# Nanobody design review: a bacterial DUF2442 domain-containing protein

Target sequence: MLTEGAVINVVGAEYLHNYMLKVSFSDGAARVIDFGAFLSKSFHPQIRRYLDKSKFITFSVENGDLVWGECDLCFPVADLYENNIC

Starting nanobody, numbered sequentially along the chain: QVQLVESGGGLVQAGGSLRLSCVVSGSISNIERLGWYRQAPGKQRELVAAILSNGEEVYVDSVKGRFTISKDNAKKTVYLQMNSLKPEDTADYFCNLRRAGPRSTSVWGQGTQVTVSS

Predicted structure:
């Protein structure tokens, strides 16, 4: 749980399998997050394109954020930290 | 500190083959992804092929069955064997490495040009 006033950044991400990433945070926490349901339920072609594995694995950590492309797909850090992606 | 140096690009006739090499200098521990991207004039860079830490190989659909990624750990080299080349494969090809763990980083090579003529 994030506390008010705390600054938490994404510091790393590691592909596990399927659409699952292990996301590491600046406070030492790590979360295993399944992006599969979010991607599969979206009606937006720009989001659904990340069901293609060759596109999904191009994620990067930029300035404390987990991003795909130029934030074509990106999530608030708090949502990743609390695993609130659905 | 890691550096990537690509080689093996050039001019080739359609239907021909090329083998790209990427030599990794420096530490190769904790590699999460090692592979190849390409960028054609006026287009965004796209993944071509990669080897993931779990051993999985990933290819963009347009190269499946024609390109094969491989690595040689003793030589610290990753290869891209490109067969049945088409003019649409013309691009700058870049080697890319991403490290696993809480300090994941991404390293790019300078690229090698592949030109496929008809």
């Amino acid at each position: 749980m994030l506390t008010e006033g705390a600054v938490i950044n994404v510091v790393g991400a590691e592909y596990l399998h399927n659409y699952m990433l292990k996301v590491s945070f600046s406070d030492g926490a790590a979360r295993v997050i399944d992006f599969g349901a979010f991607l599969s339920k979206s009606f937006h072609p720009q989001i659904r394109r990340y069901l293609d594995k060759s596109k999904f694995i191009t994620f990067s950590v930029e300035n404390g954020d987990l991003v795909w492309g130029e934030c074509d797909l990106c999530f608030p850090v708090a949502d990743l930290y609390e695993n609130n992606i659905c | 500190q890691v550096q990537l140096v690509e080689s093996g690009g050039g001019l080739v006739q359609a239907g021909g083959s090329l083998r790209l090499s990427c030599v990794v200098s420096g530490s190769i521990s904790n590699i999460e992804r090692l592979g190849w991207y390409r960028q054609a004039p006026g287009k965004q860079r796209e993944l071509v092929a990669a080897i993931l830490s779990n051993g999985e190989e990933v290819y963009v659909d347009s190269v499946k069955g024609r390109f094969t990624i491989s690595k040689d750990n003793a030589k610290k080299t990753v290869y891209l064997q490109m067969n049945s080349l088409k003019p649409e494969d013309t691009a700058d090809y870049f080697c890319n490495l991403r490290r696993a763990g809480p300090r994941s980083t991404s390293v790019w090579g300078q690229g090698t040009q592949v030109t496929v003529s008809s």

All structures were computed, and each effect described comes from a model's assessment of the interface rather than from measurement.

## Round 1: G101Y

With G101Y, the binder was predicted to be on par with the starting design. In CDR3, Gly101 had grazed target Gly12, Ala13 and Glu14, whereas the tyrosine only brushed target Ser24. Binder Ser53 gained a hydrogen bond to target Glu14 and binder Ser104 met target Val61, to no net benefit. The start remained the parent sequence.

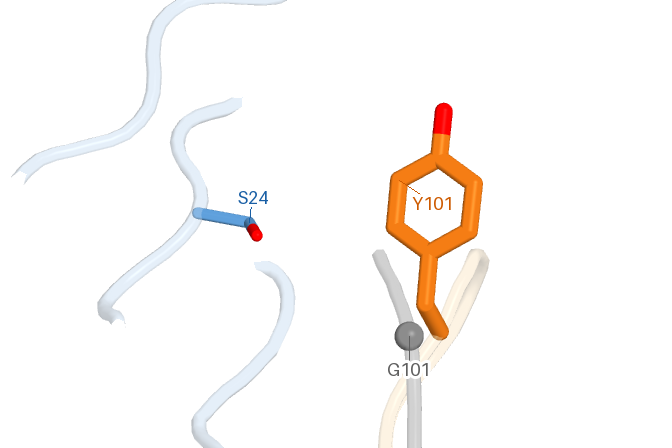
G101Y beside target Ser24, with the old side chain gray, the new one orange and target residues blue. In every panel, a dashed line is a polar contact in that particular model; the discussion ignores those that don't recur across predictions.

## Round 2: T105G

T105G modified CDR3, and predicted affinity held steady. Neither threonine nor glycine made a lasting contact with the target, so there was apparently little to lose. The change was not kept.

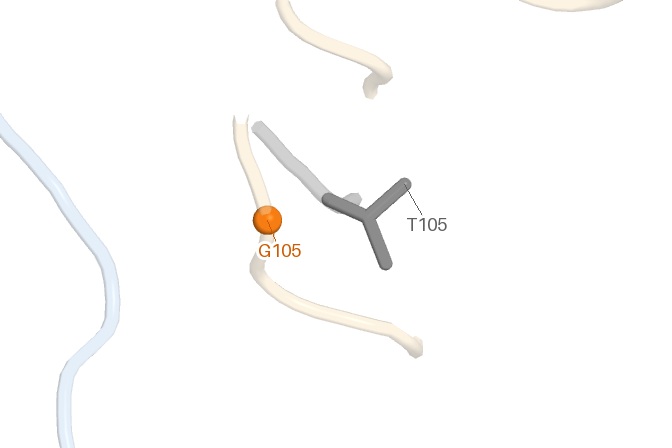
T105G, with no target residue close enough to be drawn.

## Round 3: L52V

L52V seemed to leave modelled affinity higher. In CDR2, leucine had rested against target Tyr15 and Ile57, and valine retained only Tyr15. The shorter hydrophobic side chain may have let the surfaces settle together more easily, although the contacts alone did not explain the gain. This design became the parent sequence.

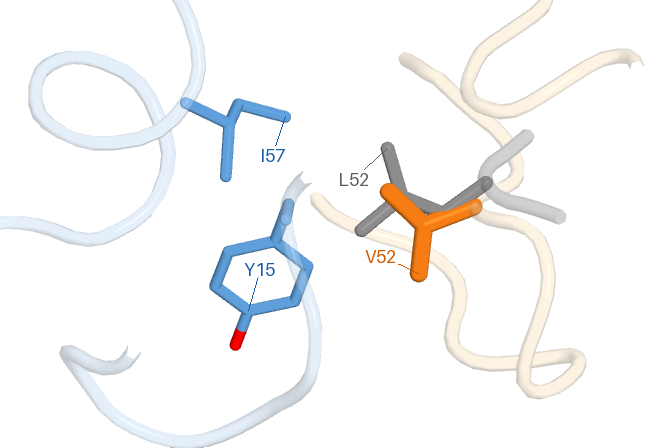
L52V with target Tyr15 and Ile57.

## Round 4: S106H

Following S106H, predicted binding was reduced. Neither residue at this CDR3 position held a contact with the target, but the interface shifted elsewhere. Binder Glu56 gained a hydrogen bond to target Tyr15, and binder Ser104 engaged target Ser60 and Val61. Meanwhile, binder Glu32, Tyr37 and Ala100 lost their packing against target Tyr15, Thr58 and Glu14, respectively. Those losses presumably outweighed the gains, and Ser106 stayed.

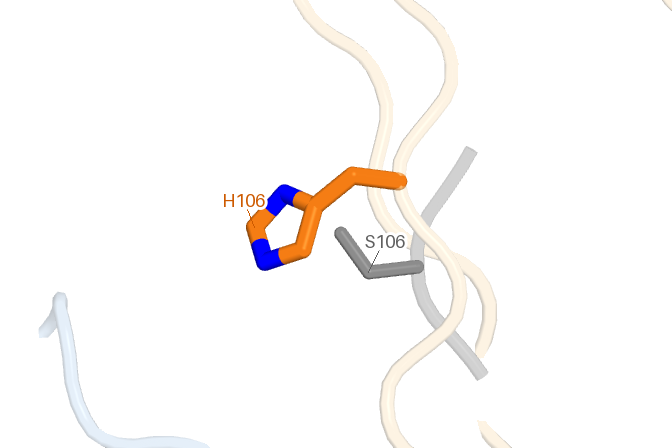
S106H, with no target residue near enough to show.

## Round 5: E32A/S53P/N54Q

Under E32A/S53P/N54Q, the computed interface became far weaker. In the parent sequence, Glu32 of CDR1 lay against target Glu14 and Tyr15 and hydrogen-bonded to the Tyr15 backbone. In CDR2, Ser53 skimmed target Tyr15 and Asn54 bonded to the backbone of target Leu16. The variant could not be placed reliably on the target. Alanine removed a polar side chain and proline may have distorted the loop, but no single change could be blamed. All were discarded.

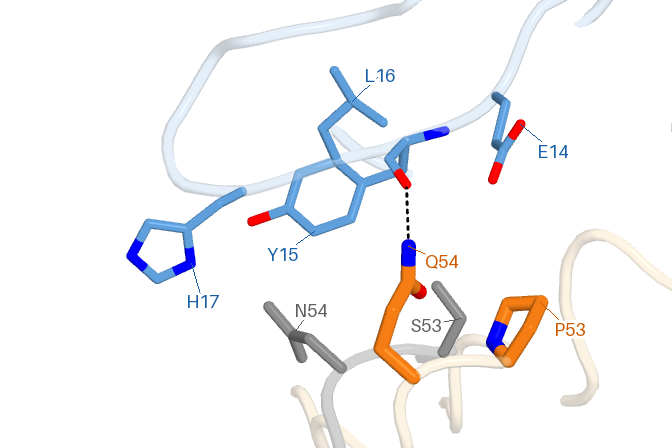
N54Q and S53P with target Glu14, Tyr15, Leu16 and His17.

## Round 6: G101Y

G101Y, now alongside Val52, appeared inconsequential for predicted binding. The ring settled against target Ser24, replacing glycine's glancing contacts with target Gly12, Ala13, Glu14 and Ser24. A small polar partner probably offered the ring little surface to bury. The parent sequence stood.

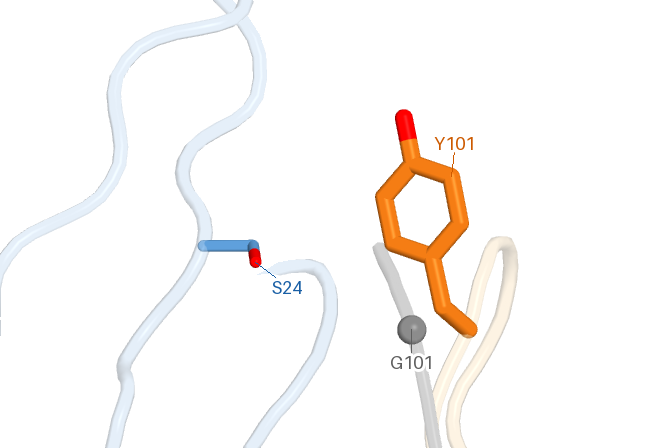
G101Y next to target Ser24.

## Round 7: A100V

With A100V, the binder was expected to hold about as tightly as the parent sequence. Both side chains at this CDR3 position leaned on target Glu14, and binder Ser53 gained a hydrogen bond to the same glutamate. The extra bulk fitted but found no new partner, and the change was set aside.

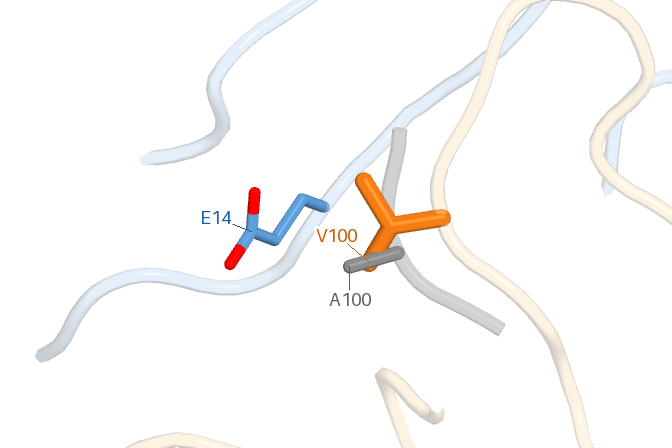
A100V against target Glu14.

## Round 8: N54K/G101Y/P102L

N54K/G101Y/P102L altered CDR2 and CDR3 together, and predicted affinity fell sharply. No dependable binding geometry emerged. Previously, binder Asn54 had bonded to the target Leu16 backbone, Gly101 had made only light contacts, and Pro102 had shared a main-chain hydrogen bond with target Gly12. Since G101Y was harmless alone, suspicion fell on the added charge, the loss of proline's rigidity, or the combination. None was carried forward.

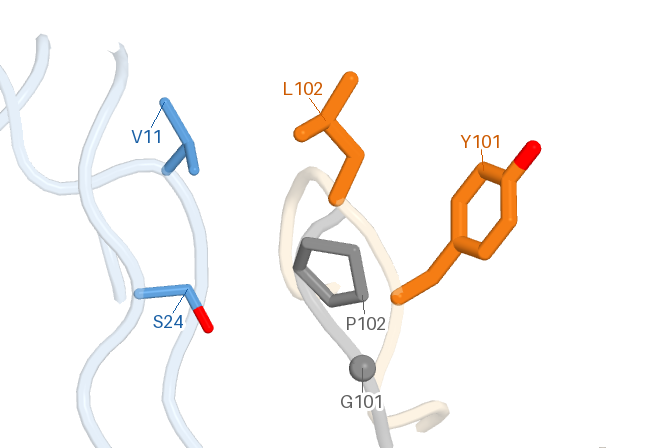
P102L and G101Y with target Val11 and Ser24.

## Round 9: R98P

R98P seemed to leave modelled affinity lower. Arg98 of CDR3 had hydrogen-bonded to the backbone of target Ile57 and Phe59 and lain against Phe59, while proline only grazed Phe59 and Ser60. Binder Arg33 took over both kinds of Phe59 contact and Val52 reached target Ile57, but binder Glu32 lost its bond and packing with target Tyr15. Proline's constrained backbone may have unsettled the neighboring loops. Arg98 was retained.

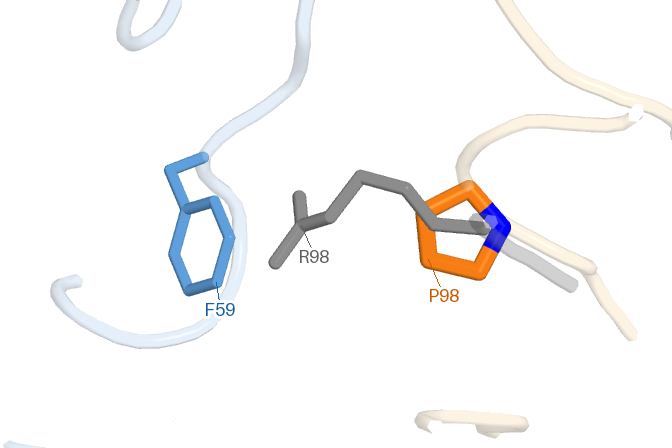
R98P near target Phe59, with the old binder laid onto the new pose.

## Round 10: V58L

Following V58L, computed binding was reduced. Val58 of CDR2 had nestled against Lys53, Ser54 and Ile57 of the target's helix, and leucine lost the Ser54 contact. Both are hydrophobic, so shape was the likely difference, with compact valine fitting better. The change was dropped.

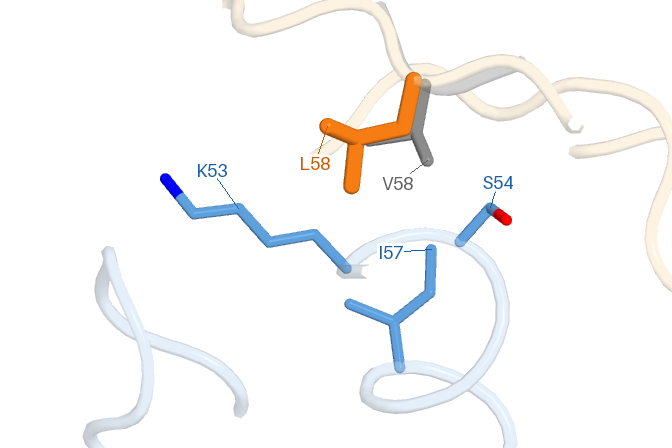
V58L with target Lys53, Ser54 and Ile57.

## Round 11: Y59R

Under Y59R, the predicted interface became weaker. Both residues at this CDR2 position merely brushed target Ser54, so the contacts gave no explanation. A positive charge near a lysine-bearing stretch of the target was one possible cause. Tyr59 stayed.

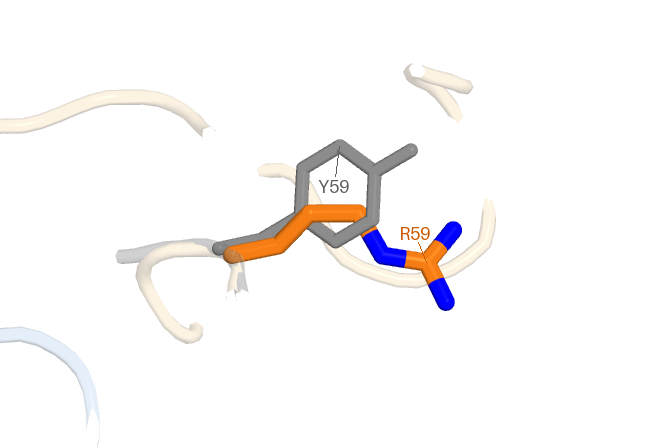
Y59R, with no target residue within drawing range.

## Round 12: R33G

R33G appeared severely detrimental to predicted binding. Arg33 of CDR1 had lain against target Ile57 and hydrogen-bonded to its backbone, and with glycine the model found no convincing placement. Arginine is well suited to reaching backbone carbonyls and probably served as an anchor, though glycine may also have loosened the loop. The parent sequence was unchanged.

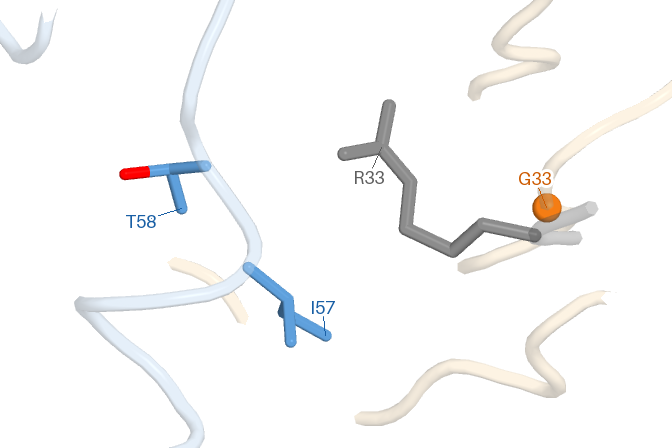
R33G with target Ile57 and Thr58.

## Round 13: N54M

With N54M, the binder was likely on par with the parent sequence in the model. Methionine gave up the CDR2 hydrogen bond to the target Leu16 backbone and kept only a faint contact. That bond therefore seemed dispensable, and its loss alone was unlikely to explain rounds 5 and 8. The change was not adopted.

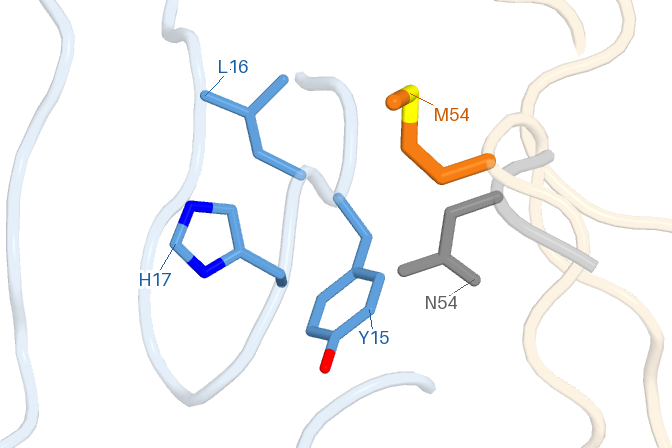
N54M with target Tyr15, Leu16 and His17.

## Round 14: E56D

E56D shortened an acidic CDR2 side chain, and predicted affinity fell. Glu56 had formed a salt bridge with target Lys53 in the starting design, but only skirted Lys53 and Tyr15 in the parent sequence. Aspartate grazed target Leu16 instead. Binder Ser53 gained a bond to target Glu14, while binder Glu32 lost its packing against target Tyr15. Glutamate's longer reach toward the lysine may have mattered, and it was kept.

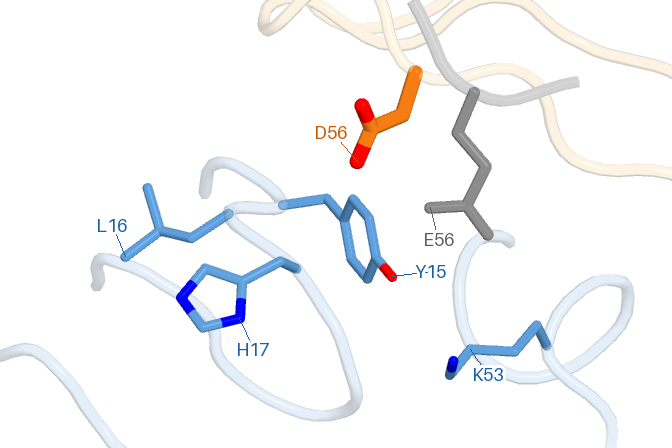
E56D with target Tyr15, Leu16, His17 and Lys53.

## Round 15: R98N/A100I/G101Y

R98N/A100I/G101Y seemed to leave modelled affinity higher. In this reworked CDR3, Asn98 surrendered arginine's hydrogen bonds and only skimmed target Phe59 and Ser60. Ile100 kept the contact with target Glu14 and added a main-chain bond to target Ala13, while Tyr101 rested on target Gly12.

In CDR1, Arg33 gained contact with target Thr58 and a bond to the Phe59 backbone, and Glu32 shifted its packing from target Tyr15 to Phe59. Unlike in round 9, Glu32 kept its bond to the Tyr15 backbone. Arg98 thus seemed replaceable in a suitable setting, but no single change could be credited. The trio entered the parent sequence.

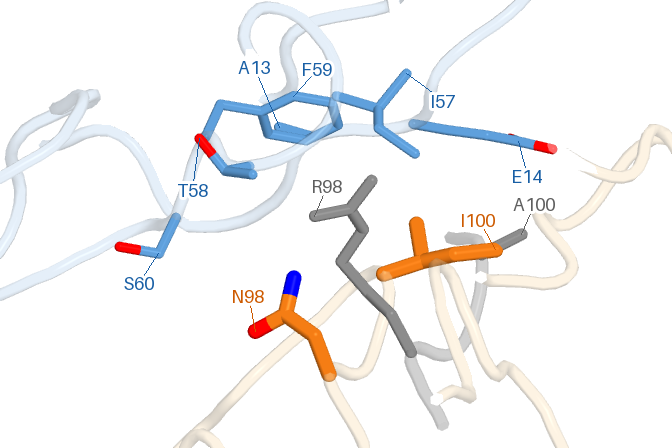
R98N and A100I with target Ala13, Glu14, Ile57, Thr58, Phe59 and Ser60.

## Round 16: E32N

Following E32N, predicted binding was enhanced. Asparagine preserved the CDR1 contact with target Phe59 and the bond to the target Tyr15 backbone, left target Glu14, and added a bond to the target Ala13 backbone. An amide can both donate and accept hydrogen bonds, which suits an exposed strand, and removing a negative charge beside Glu14 probably helped.

Binder Ser53 traded its bond to target Glu14 for one to the Tyr15 backbone, and binder Ser104 engaged target Gly12 and the Ala13 backbone. Binder Ile100 lost its Ala13 bond, and Arg33 its packing against target Ile57. The change was kept.

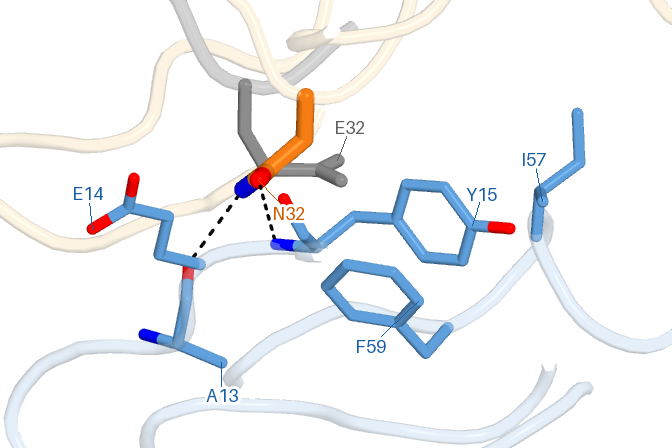
E32N with target Ala13, Glu14, Tyr15, Ile57 and Phe59.

## The resulting design

The best design carried E32N/L52V/R98N/A100I/G101Y. Its predicted binding was far better than the start's, with moderate confidence in the modelled interface.

Final sequence: QVQLVESGGGLVQAGGSLRLSCVVSGSISNINRLGWYRQAPGKQRELVAAIVSNGEEVYVDSVKGRFTISKDNAKKTVYLQMNSLKPEDTADYFCNLNRIYPRSTSVWGQGTQVTVSS

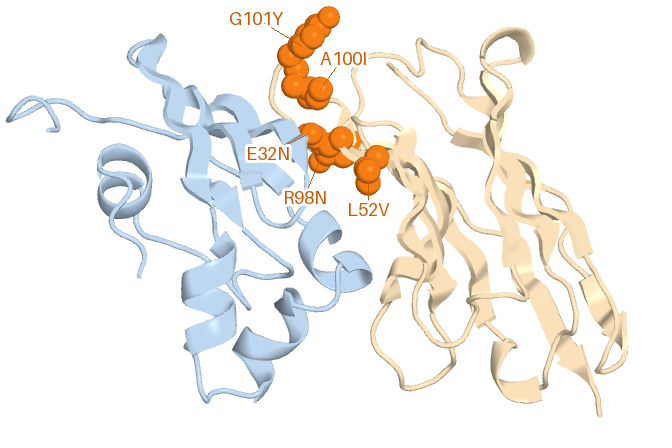
The final complex, with the target pale blue, the binder pale orange and side chains that differ from the start as orange spheres.

## What this target wants

The predictions favored hydrogen bonds to the target's exposed backbone. Along the target strand from Gly12 to Leu16, these came from small, neutral polar residues: binder Asn32, Ser53, Asn54 and Ser104, the last also engaging target Ser60 and Val61. Binder Arg33 bonded to the backbone of target Ile57 and Phe59 and was the clearest residue to preserve.

The model also favored compact hydrophobic side chains, with binder Val52 against target Tyr15 and Ile57, and binder Val58 against the helix. Framework Tyr37 and Leu47 covered more of that helix, though neither was varied. Ile100 lay against target Glu14 and was supported only as a package with Asn98 and Tyr101.

In the binder, the predictions argued against an acid at 32, glycine at 33, leucine at 52 or 58, aspartate at 56, arginine at 59, proline at 98 and histidine at 106. They also disfavored the combined changes E32A/S53P/N54Q and N54K/G101Y/P102L.